The starting design is a nanobody that sits against Jumonji domain containing 8, from Neognathae birds, using all three CDR loops and a little framework.

Target sequence: MEQLNGAVAFGIAGSGSGVPFHWHGPGYSEVIFGRKRWFLYPPDKTPHFHPNETTLAWLHHTYPALPLAERPLECTLRPGEVLYFPDRWWHATLNLDTSVFISTFLG

Starting nanobody: QVQLAESGGGLVQPGGSLRLSCSASGGFSDFFLVGWYRQAPGKQRELVASILSNSEGGTNYADSVKGRFTISRDNVEKRVYLEMNNLKPEDTAVYYCNAFRNSDDYWGQGTQVTVSS

The two are predicted to dock like this:
């Protein structure tokens, strides 16, 4: 049996909050309550963002001006759905509602 | 095929009010970000206000309209509104609805707002 290493993070966050673009090791995330929108880029495609900008501000000011070829992969995660984020993929999140979520980090 | 349509524009005196409406063929259920933009003659298009899907606090306003304009959603009628109060001559512009779905955005044809005595 292969040994699984994981850390679990539990969170509650209000509508309009989120985590700006960053990357880390692989894992998966689940929303228990609310809706969370994810924006992802592969490791070799650095997102255009400003370091001090919240995801909400990025969505209002930067995201609409992105060239078509530089737009992210996106999805809205709802209760009962799980998102796998691969190793070193860039991601940013925005809570569309007050959300309860659990993330498991695999490596 | 998504089509956005704006309505509610017109001629109004300074200090007056208008309510703009944007509808989407098939509604806004798959859209996460909807915004109102405006373009005055000889100027670049600028963001006026934007709203996240079903967000309690996901609104944003240009400084020039804060306290006077309100963006809102009506999921029952599948519309997004811009309520404009205390209108000024500098608010004169064509107002456009813009909406994002799955990294694609869509624009309406625009509705003229003219603030003049």
């Amino acid at each position: 049996m292969e040994q699984l290493n994981g850390a679990v993070a539990f969170g509650i966050a209000g509508s309009g909050s989120g985590v700006p673009f960053h990357w880390h090791g692989p894992g998966y995330s689940e929303v228990i309550f609310g809706r969370k929108r994810w924006f992802l880029y592969p490791p070799d495609k650095t997102p255009h963002f400003h370091p001090n900008e919240t995801t909400l501000a990025w969505l209002h000011h930067t995201y609409p001006a992105l060239p078509l070829a530089e737009r992210p992969l996106e999805c809205t995660l709802r209760p009962g759905e799980v998102l796998y984020f691969p190793d070193r993929w860039w991601h940013a999140t925005l809570n569309l509602d007050t959300s309860v979520f659990i993330s498991t980090f695999l490596g | 095929q998504v089509q956005l349509a704006e309505s509610g524009g017109g001629l109004v005196q300074p200090g007056g009010s208008l309510r703009l409406s944007c509808s989407a063929s098939g509604g806004f259920s798959d859209f996460f970000l909807v915004g109102w933009y405006r373009q005055a003659p000889g100027k670049q298009r600028e963001l006026v206000a934007s709203i996240l899907s079903n967000s309690e606090g996901g609104t944003n306003y240009a400084d020039s309209v804060k306290g006077r304009f309100t963006i809102s959603r009506d999921n029952v009628e599948k519309r997004v509104y811009l309520e404009m109060n205390n209108l000024k001559p500098e608010d004169t512009a064509v107002y456009y609805c813009n909406a994002f779905r799955n990294s694609d955005d869509y624009w309406g044809q625009g509705t003229q707002v003219t603030v003049s005595s």

Numbering runs sequentially along each chain. The binder's Phe32, Leu33, Leu47, Ser50 and Phe100 cover a helical patch formed by target Leu59, His60, His61 and Tyr63. On one flank, CDR2 reaches target Arg35 and Leu94; on the other, CDR3 holds target Arg71. All structures and binding outcomes here are computer predictions, not measurements. Each round modifies the current lead, initially this design, and is compared with it.

## Round 1

Binder Ser50, in CDR2, hydrogen-bonds to and packs against target His60. What does Ser50Asn do?

Prediction: Binding is much weaker, and the model finds no reliable pose. Asparagine can also hydrogen-bond, but its extra length may not fit the interface as it stands.

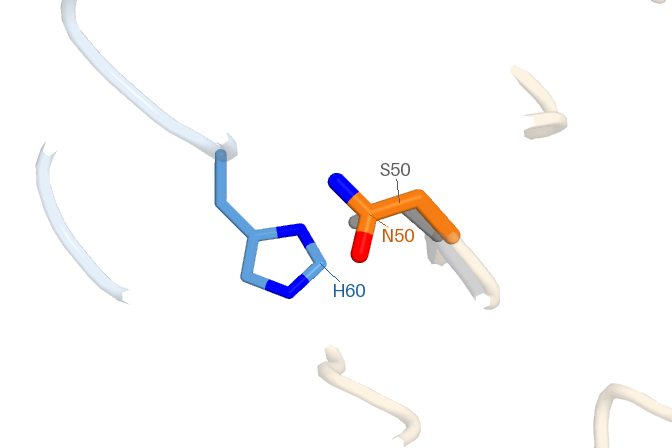
Ser50Asn overlaid on the lead's pose near target His60, with the old side chain gray, the new one orange and target residues blue. Throughout, dashed lines are the polar contacts of just the one model drawn; the text counts only contacts that most of the models share.

## Round 2

Binder Ser50 holds target His60, while Ser53 bonds through its backbone to target Arg35. How does Ser50Gly + Ser53Arg fare?

Prediction: Predicted affinity falls, and the placement becomes uncertain. Glycine removes a hydroxyl and arginine brings positive charge near Arg35, so either could be responsible.

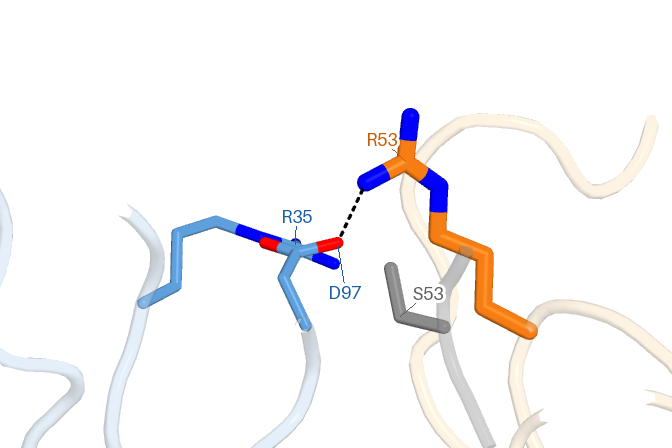
Ser53Arg with target Arg35 and Asp97.

## Round 3

In CDR3, the backbone of Ser103 hydrogen-bonds to target Arg71. What follows from Ser103Pro?

Prediction: The variant is far less likely to bind, by the model, and has no dependable pose. Proline's ring may deny the loop the shape it needs to meet Arg71.

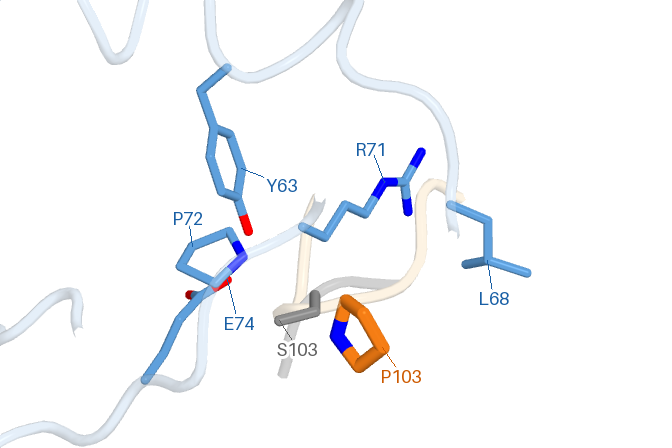
Ser103Pro overlaid on the lead's pose near target Tyr63, Arg71 and Glu74.

## Round 4

Binder Ser50 bonds to target His60, and Asn54 only grazes target Arg35, Leu96 and Asp97. What about Ser50Tyr + Asn54Glu?

Prediction: Predicted binding is much weaker, with no convincing arrangement. Tyrosine may crowd His60, or Asp97 may repel the glutamate; the effects cannot be separated.

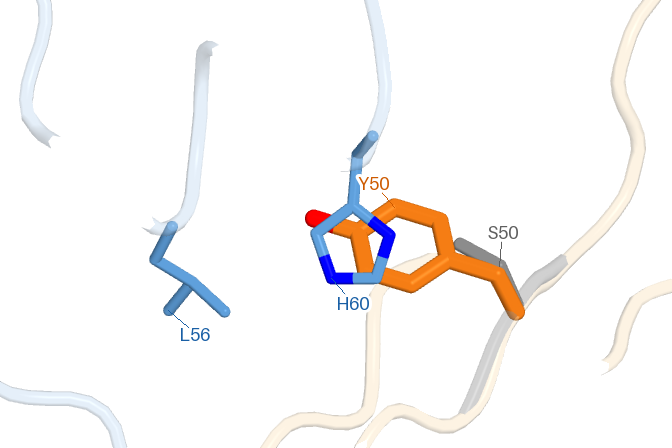
Ser50Tyr overlaid on the lead's pose near target Leu56 and His60.

## Round 5

Asp105, in CDR3, forms a salt bridge with target Arg71. How does Asp105Trp compare?

Prediction: It is predicted to bind worse. The pose shifts, Trp105 rests on target Leu59 and Tyr63, and binder Leu52 leaves target Leu94. The new hydrophobic contact apparently does not repay the lost charge pair.

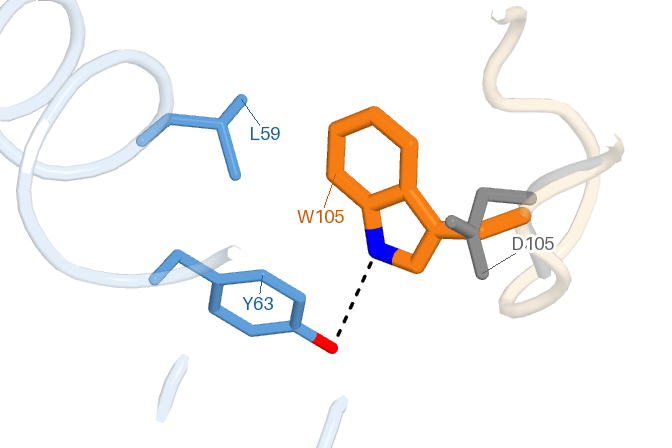
Asp105Trp with target Leu59 and Tyr63, the old binder overlaid on the new pose.

## Round 6

Leu52, in CDR2, lies against Leu94 on a target strand. What is the effect of Leu52Asp?

Prediction: Predicted affinity falls sharply, and no pose is trustworthy. Pressing a carboxylate against leucine would strip away its water without offering a polar partner, which probably explains the loss.

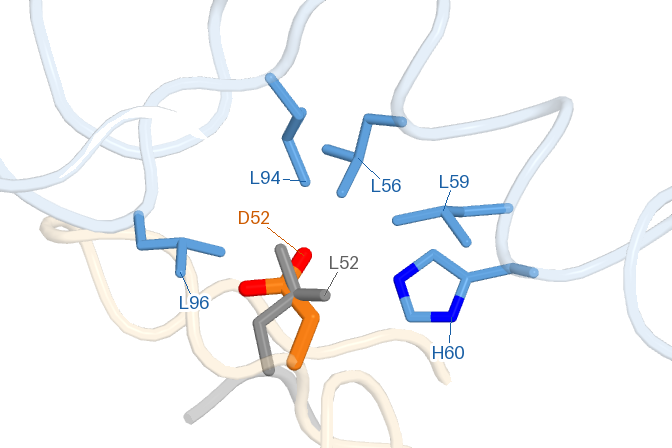
Leu52Asp overlaid on the lead's pose near target Leu59, Leu94 and Leu96.

## Round 7

Binder Ser103 makes its backbone bond to target Arg71. What happens with Ser103Trp?

Prediction: Binding is weaker in the model. Trp103 leans on target Glu74, but the Arg71 bond disappears, as does the contact between binder Leu52 and target Leu94. The bulky ring may displace the loop.

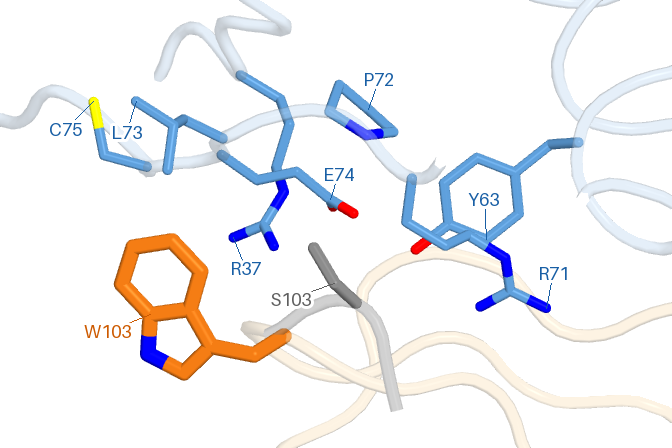
Ser103Trp with target Arg71, Pro72 and Glu74.

## Round 8

Phe32, in CDR1, packs against target Arg37 and Leu59. How does Phe32Arg do?

Prediction: This design is predicted to bind far worse and cannot be placed with confidence. It trades a nonpolar ring for a positive charge that Arg37 probably repels.

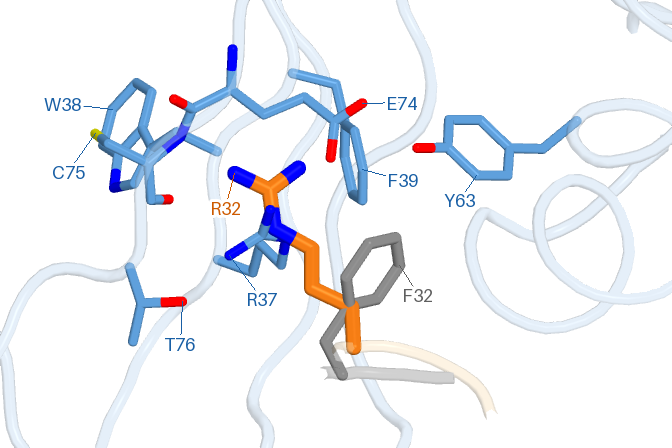
Phe32Arg overlaid on the lead's pose near target Arg37, Phe39 and Tyr63.

## Round 9

Leu33, also in CDR1, covers target Leu59 and His60. What does Leu33Thr bring?

Prediction: By the model, binding is much less likely, and the pose is unresolved. Shorter and more polar, threonine probably covers the helix poorly.

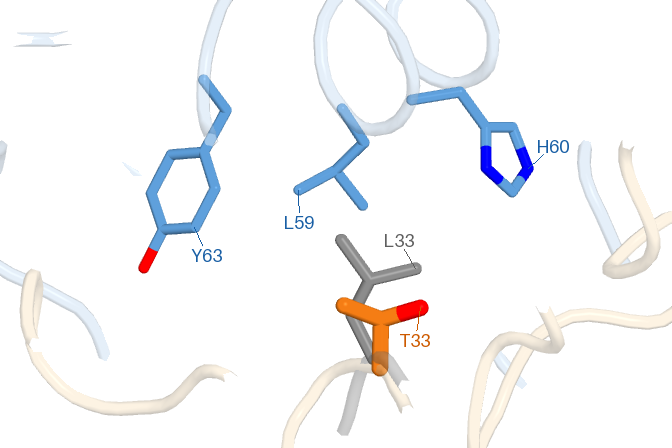
Leu33Thr overlaid on the lead's pose near target Leu59, His60 and Tyr63.

## Round 10

Gly58, in CDR2, has no consistent contact with the target. What comes of Gly58Asp?

Prediction: Predicted affinity rises greatly, and this variant becomes the current lead. Asp58 packs against target Leu56. Binder Leu33 moves from target Leu59 to Tyr63, while binder Leu52 exchanges Leu94 for Leu59 and His60. Replacing flexible glycine may steady CDR2 against the helix, though the contacts reveal no role for the charge.

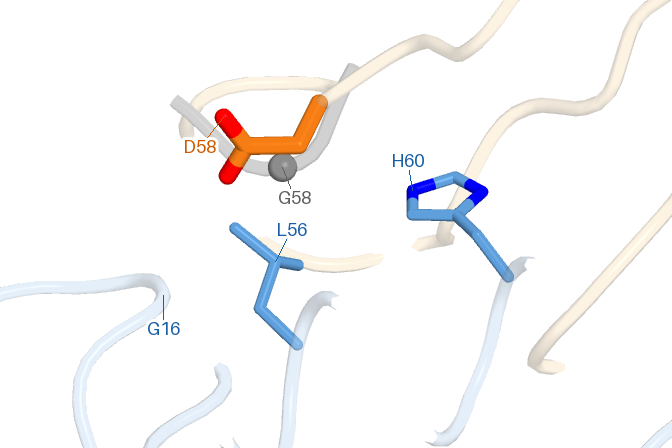
Gly58Asp with target Gly16, Leu56 and His60.

## Round 11

Binder Phe32 now touches target Arg37, Phe39, Leu59 and Tyr63. How does Phe32Leu fare?

Prediction: Predicted binding is stronger, so Leu32 joins Asp58 in the current lead. It keeps Phe39 and Tyr63, binder Leu33 shifts from Tyr63 to target Pro64, and binder Ser103 settles against target Arg71. A smaller hydrophobic side chain may let its neighbors seat more comfortably.

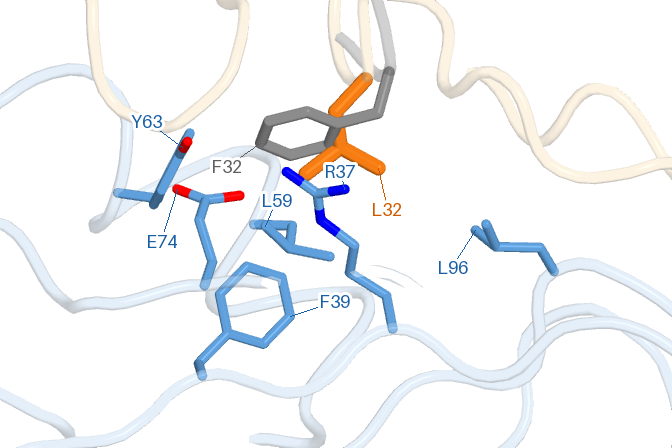
Phe32Leu with target Arg37, Phe39, Leu59 and Tyr63.

## Round 12

Binder Ser50 hydrogen-bonds to target His60. Ser103 packs on target Arg71 and bonds to Arg71, Glu74 and the backbone of Pro72. What does Ser50Asn + Ser103Gly do?

Prediction: The pair is predicted to bind better, and both substitutions enter the current lead. Asn50 bonds to the side chain and backbone of His60, while Gly103 keeps just the backbone bond to Arg71. Binder Leu52 returns to target Leu94, leaving Leu56 and His60, and binder Asn102 loses a bond to target Arg37.

Neither substitution can be credited alone. Ser50Asn was very costly in round 1, so its value seems to depend on the surrounding residues.

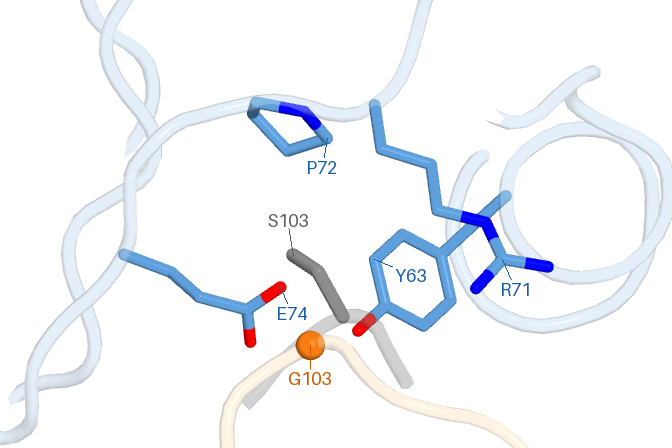
Ser103Gly with target Arg71, Pro72 and Glu74.

## Round 13

Binder Asn54 now hydrogen-bonds to target Ser15 and lies against Leu96, both in loops. What about Asn54Thr?

Prediction: Predicted affinity is essentially unchanged, and the current lead keeps Asn54. Thr54 retains Leu96, but it and binder Glu56 lose their bonds to Ser15. Binder Ser53 regains target Arg35, and Leu52 swaps target Leu94 for Leu56 and His60. These gains and losses may cancel.

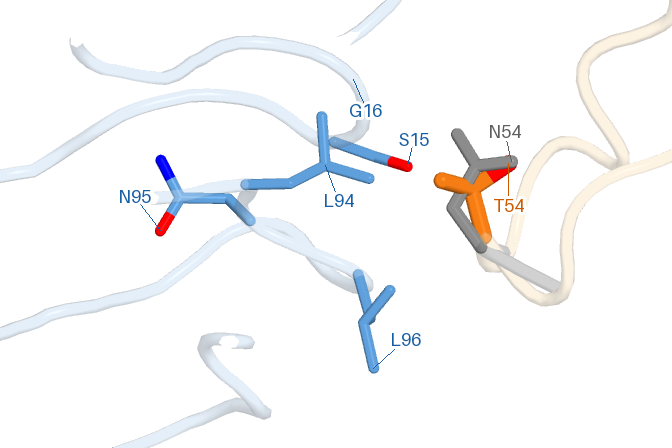
Asn54Thr with target Ser15, Leu94 and Leu96.

## Round 14

Binder Gly103 bonds through its backbone to target Arg71. How does Gly103Phe compare?

Prediction: The model rates it less likely to bind. Phe103 loses that bond and merely brushes target Leu68 and Arg71. As with tryptophan, a large ring seems to keep the backbone from its partner.

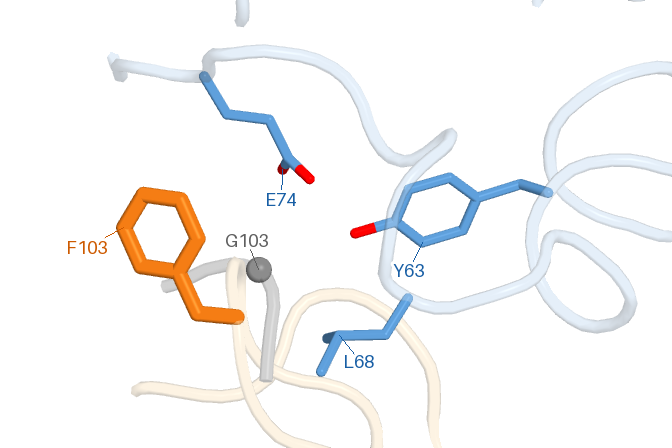
Gly103Phe with target Tyr63, Leu68 and Glu74.

## Round 15

Binder Leu32 contacts target Arg37, Phe39 and Tyr63, and Asp58 rests on target Leu56. What follows from Leu32Phe + Asp58Gly?

Prediction: Predicted binding is much weaker. Phe32 additionally reaches target Leu59 and Glu74, but Gly58 lets go of Leu56 and scarcely meets His60. Binder Leu33 gains target Tyr63, and Leu52 trades Leu94 for His60. Rounds 10 and 11 suggest that both reversions contribute, although their shares are unknown.

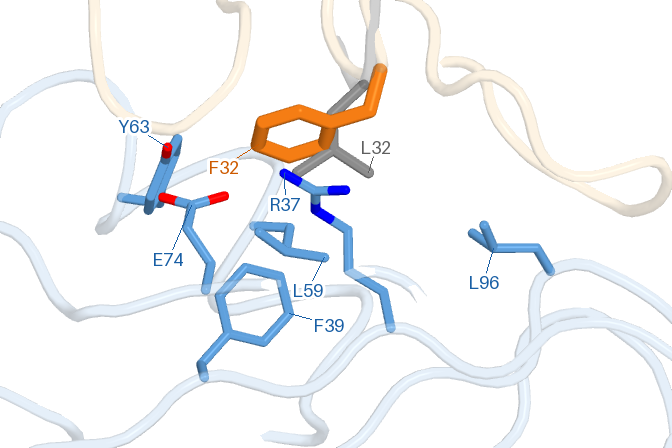
Leu32Phe with target Arg37, Phe39, Leu59, Tyr63 and Glu74.

## Round 16

Binder Leu32 sits against target Arg37, Phe39 and Tyr63. What is the effect of Leu32Tyr?

Prediction: Predicted affinity drops steeply. Tyr32 hydrogen-bonds to Tyr63 and target Glu74 but loses Phe39. Binder Leu33 leaves target Pro64, and binder Ser55 loses a bond to target Ser15. The new bonds apparently cannot offset the way a larger side chain disturbs the fit.

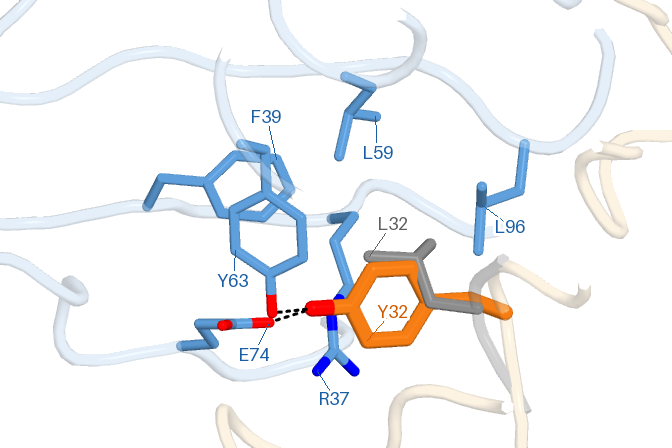
Leu32Tyr with target Arg37, Phe39, Tyr63 and Glu74.

## Round 17

With binder Leu32 still against target Arg37, Phe39 and Tyr63, how does Leu32Arg do?

Prediction: It is predicted to bind far worse, with no settled pose. As in round 8, a positive charge seems ill suited to a partly aromatic site beside Arg37.

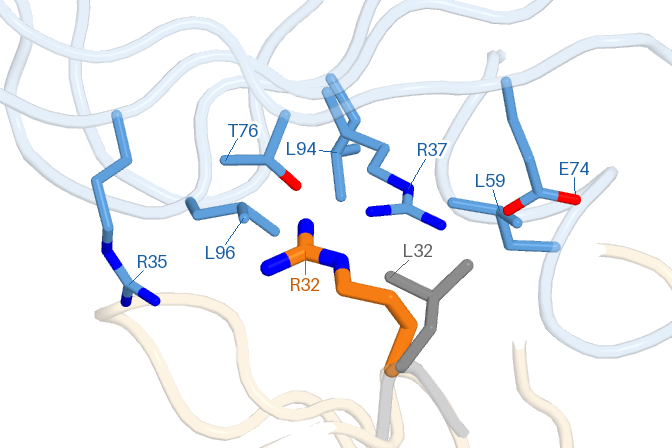
Leu32Arg overlaid on the lead's pose near target Arg35, Arg37 and Glu74.

## What the predictions favor

The best design is the round 12 lead, Phe32Leu + Ser50Asn + Gly58Asp + Ser103Gly. It is predicted to bind far better than the start, with a confidently modelled interface.

Final nanobody: QVQLAESGGGLVQPGGSLRLSCSASGGFSDFLLVGWYRQAPGKQRELVANILSNSEGDTNYADSVKGRFTISRDNVEKRVYLEMNNLKPEDTAVYYCNAFRNGDDYWGQGTQVTVSS

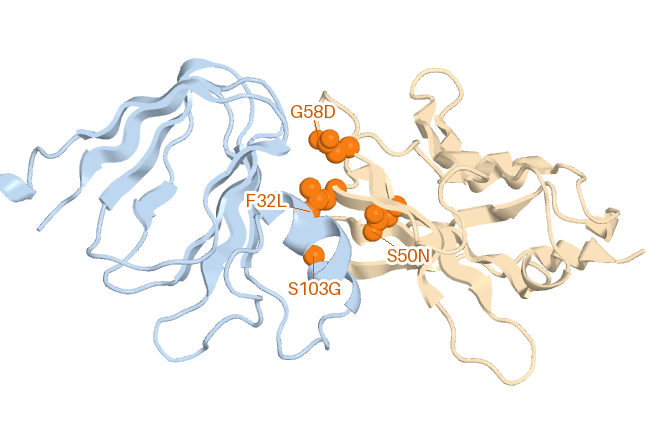
The final complex, with the target pale blue, the binder pale orange and side chains that differ from the start as orange spheres.

The predictions favor nonpolar cover for the target's helical patch and neighboring strands. That means binder Leu32 against Arg37, Phe39 and Tyr63, Leu33 against Pro64, and Leu52 against Leu59 and Leu94. Binder Phe100, never varied, also covers Tyr63 and Pro64.

Around this core, they favor aspartate over glycine at binder position 58, against target Leu56, and a small hydrogen-bonding residue at 50 for target His60, with asparagine favored only alongside the other substitutions. Target Arg71 is best met by binder Asp105 and the backbone of glycine or serine at 103. Binder residues 54 to 56 engage target Ser15 and Leu96, with either asparagine or threonine tolerated at 54.

The predictions argue against arginine or aromatic rings at binder position 32, threonine at 33, aspartate at 52, proline or bulky rings at 103, and tryptophan at 105. On this target, extra contacts from a larger side chain repeatedly fail to yield stronger predicted binding.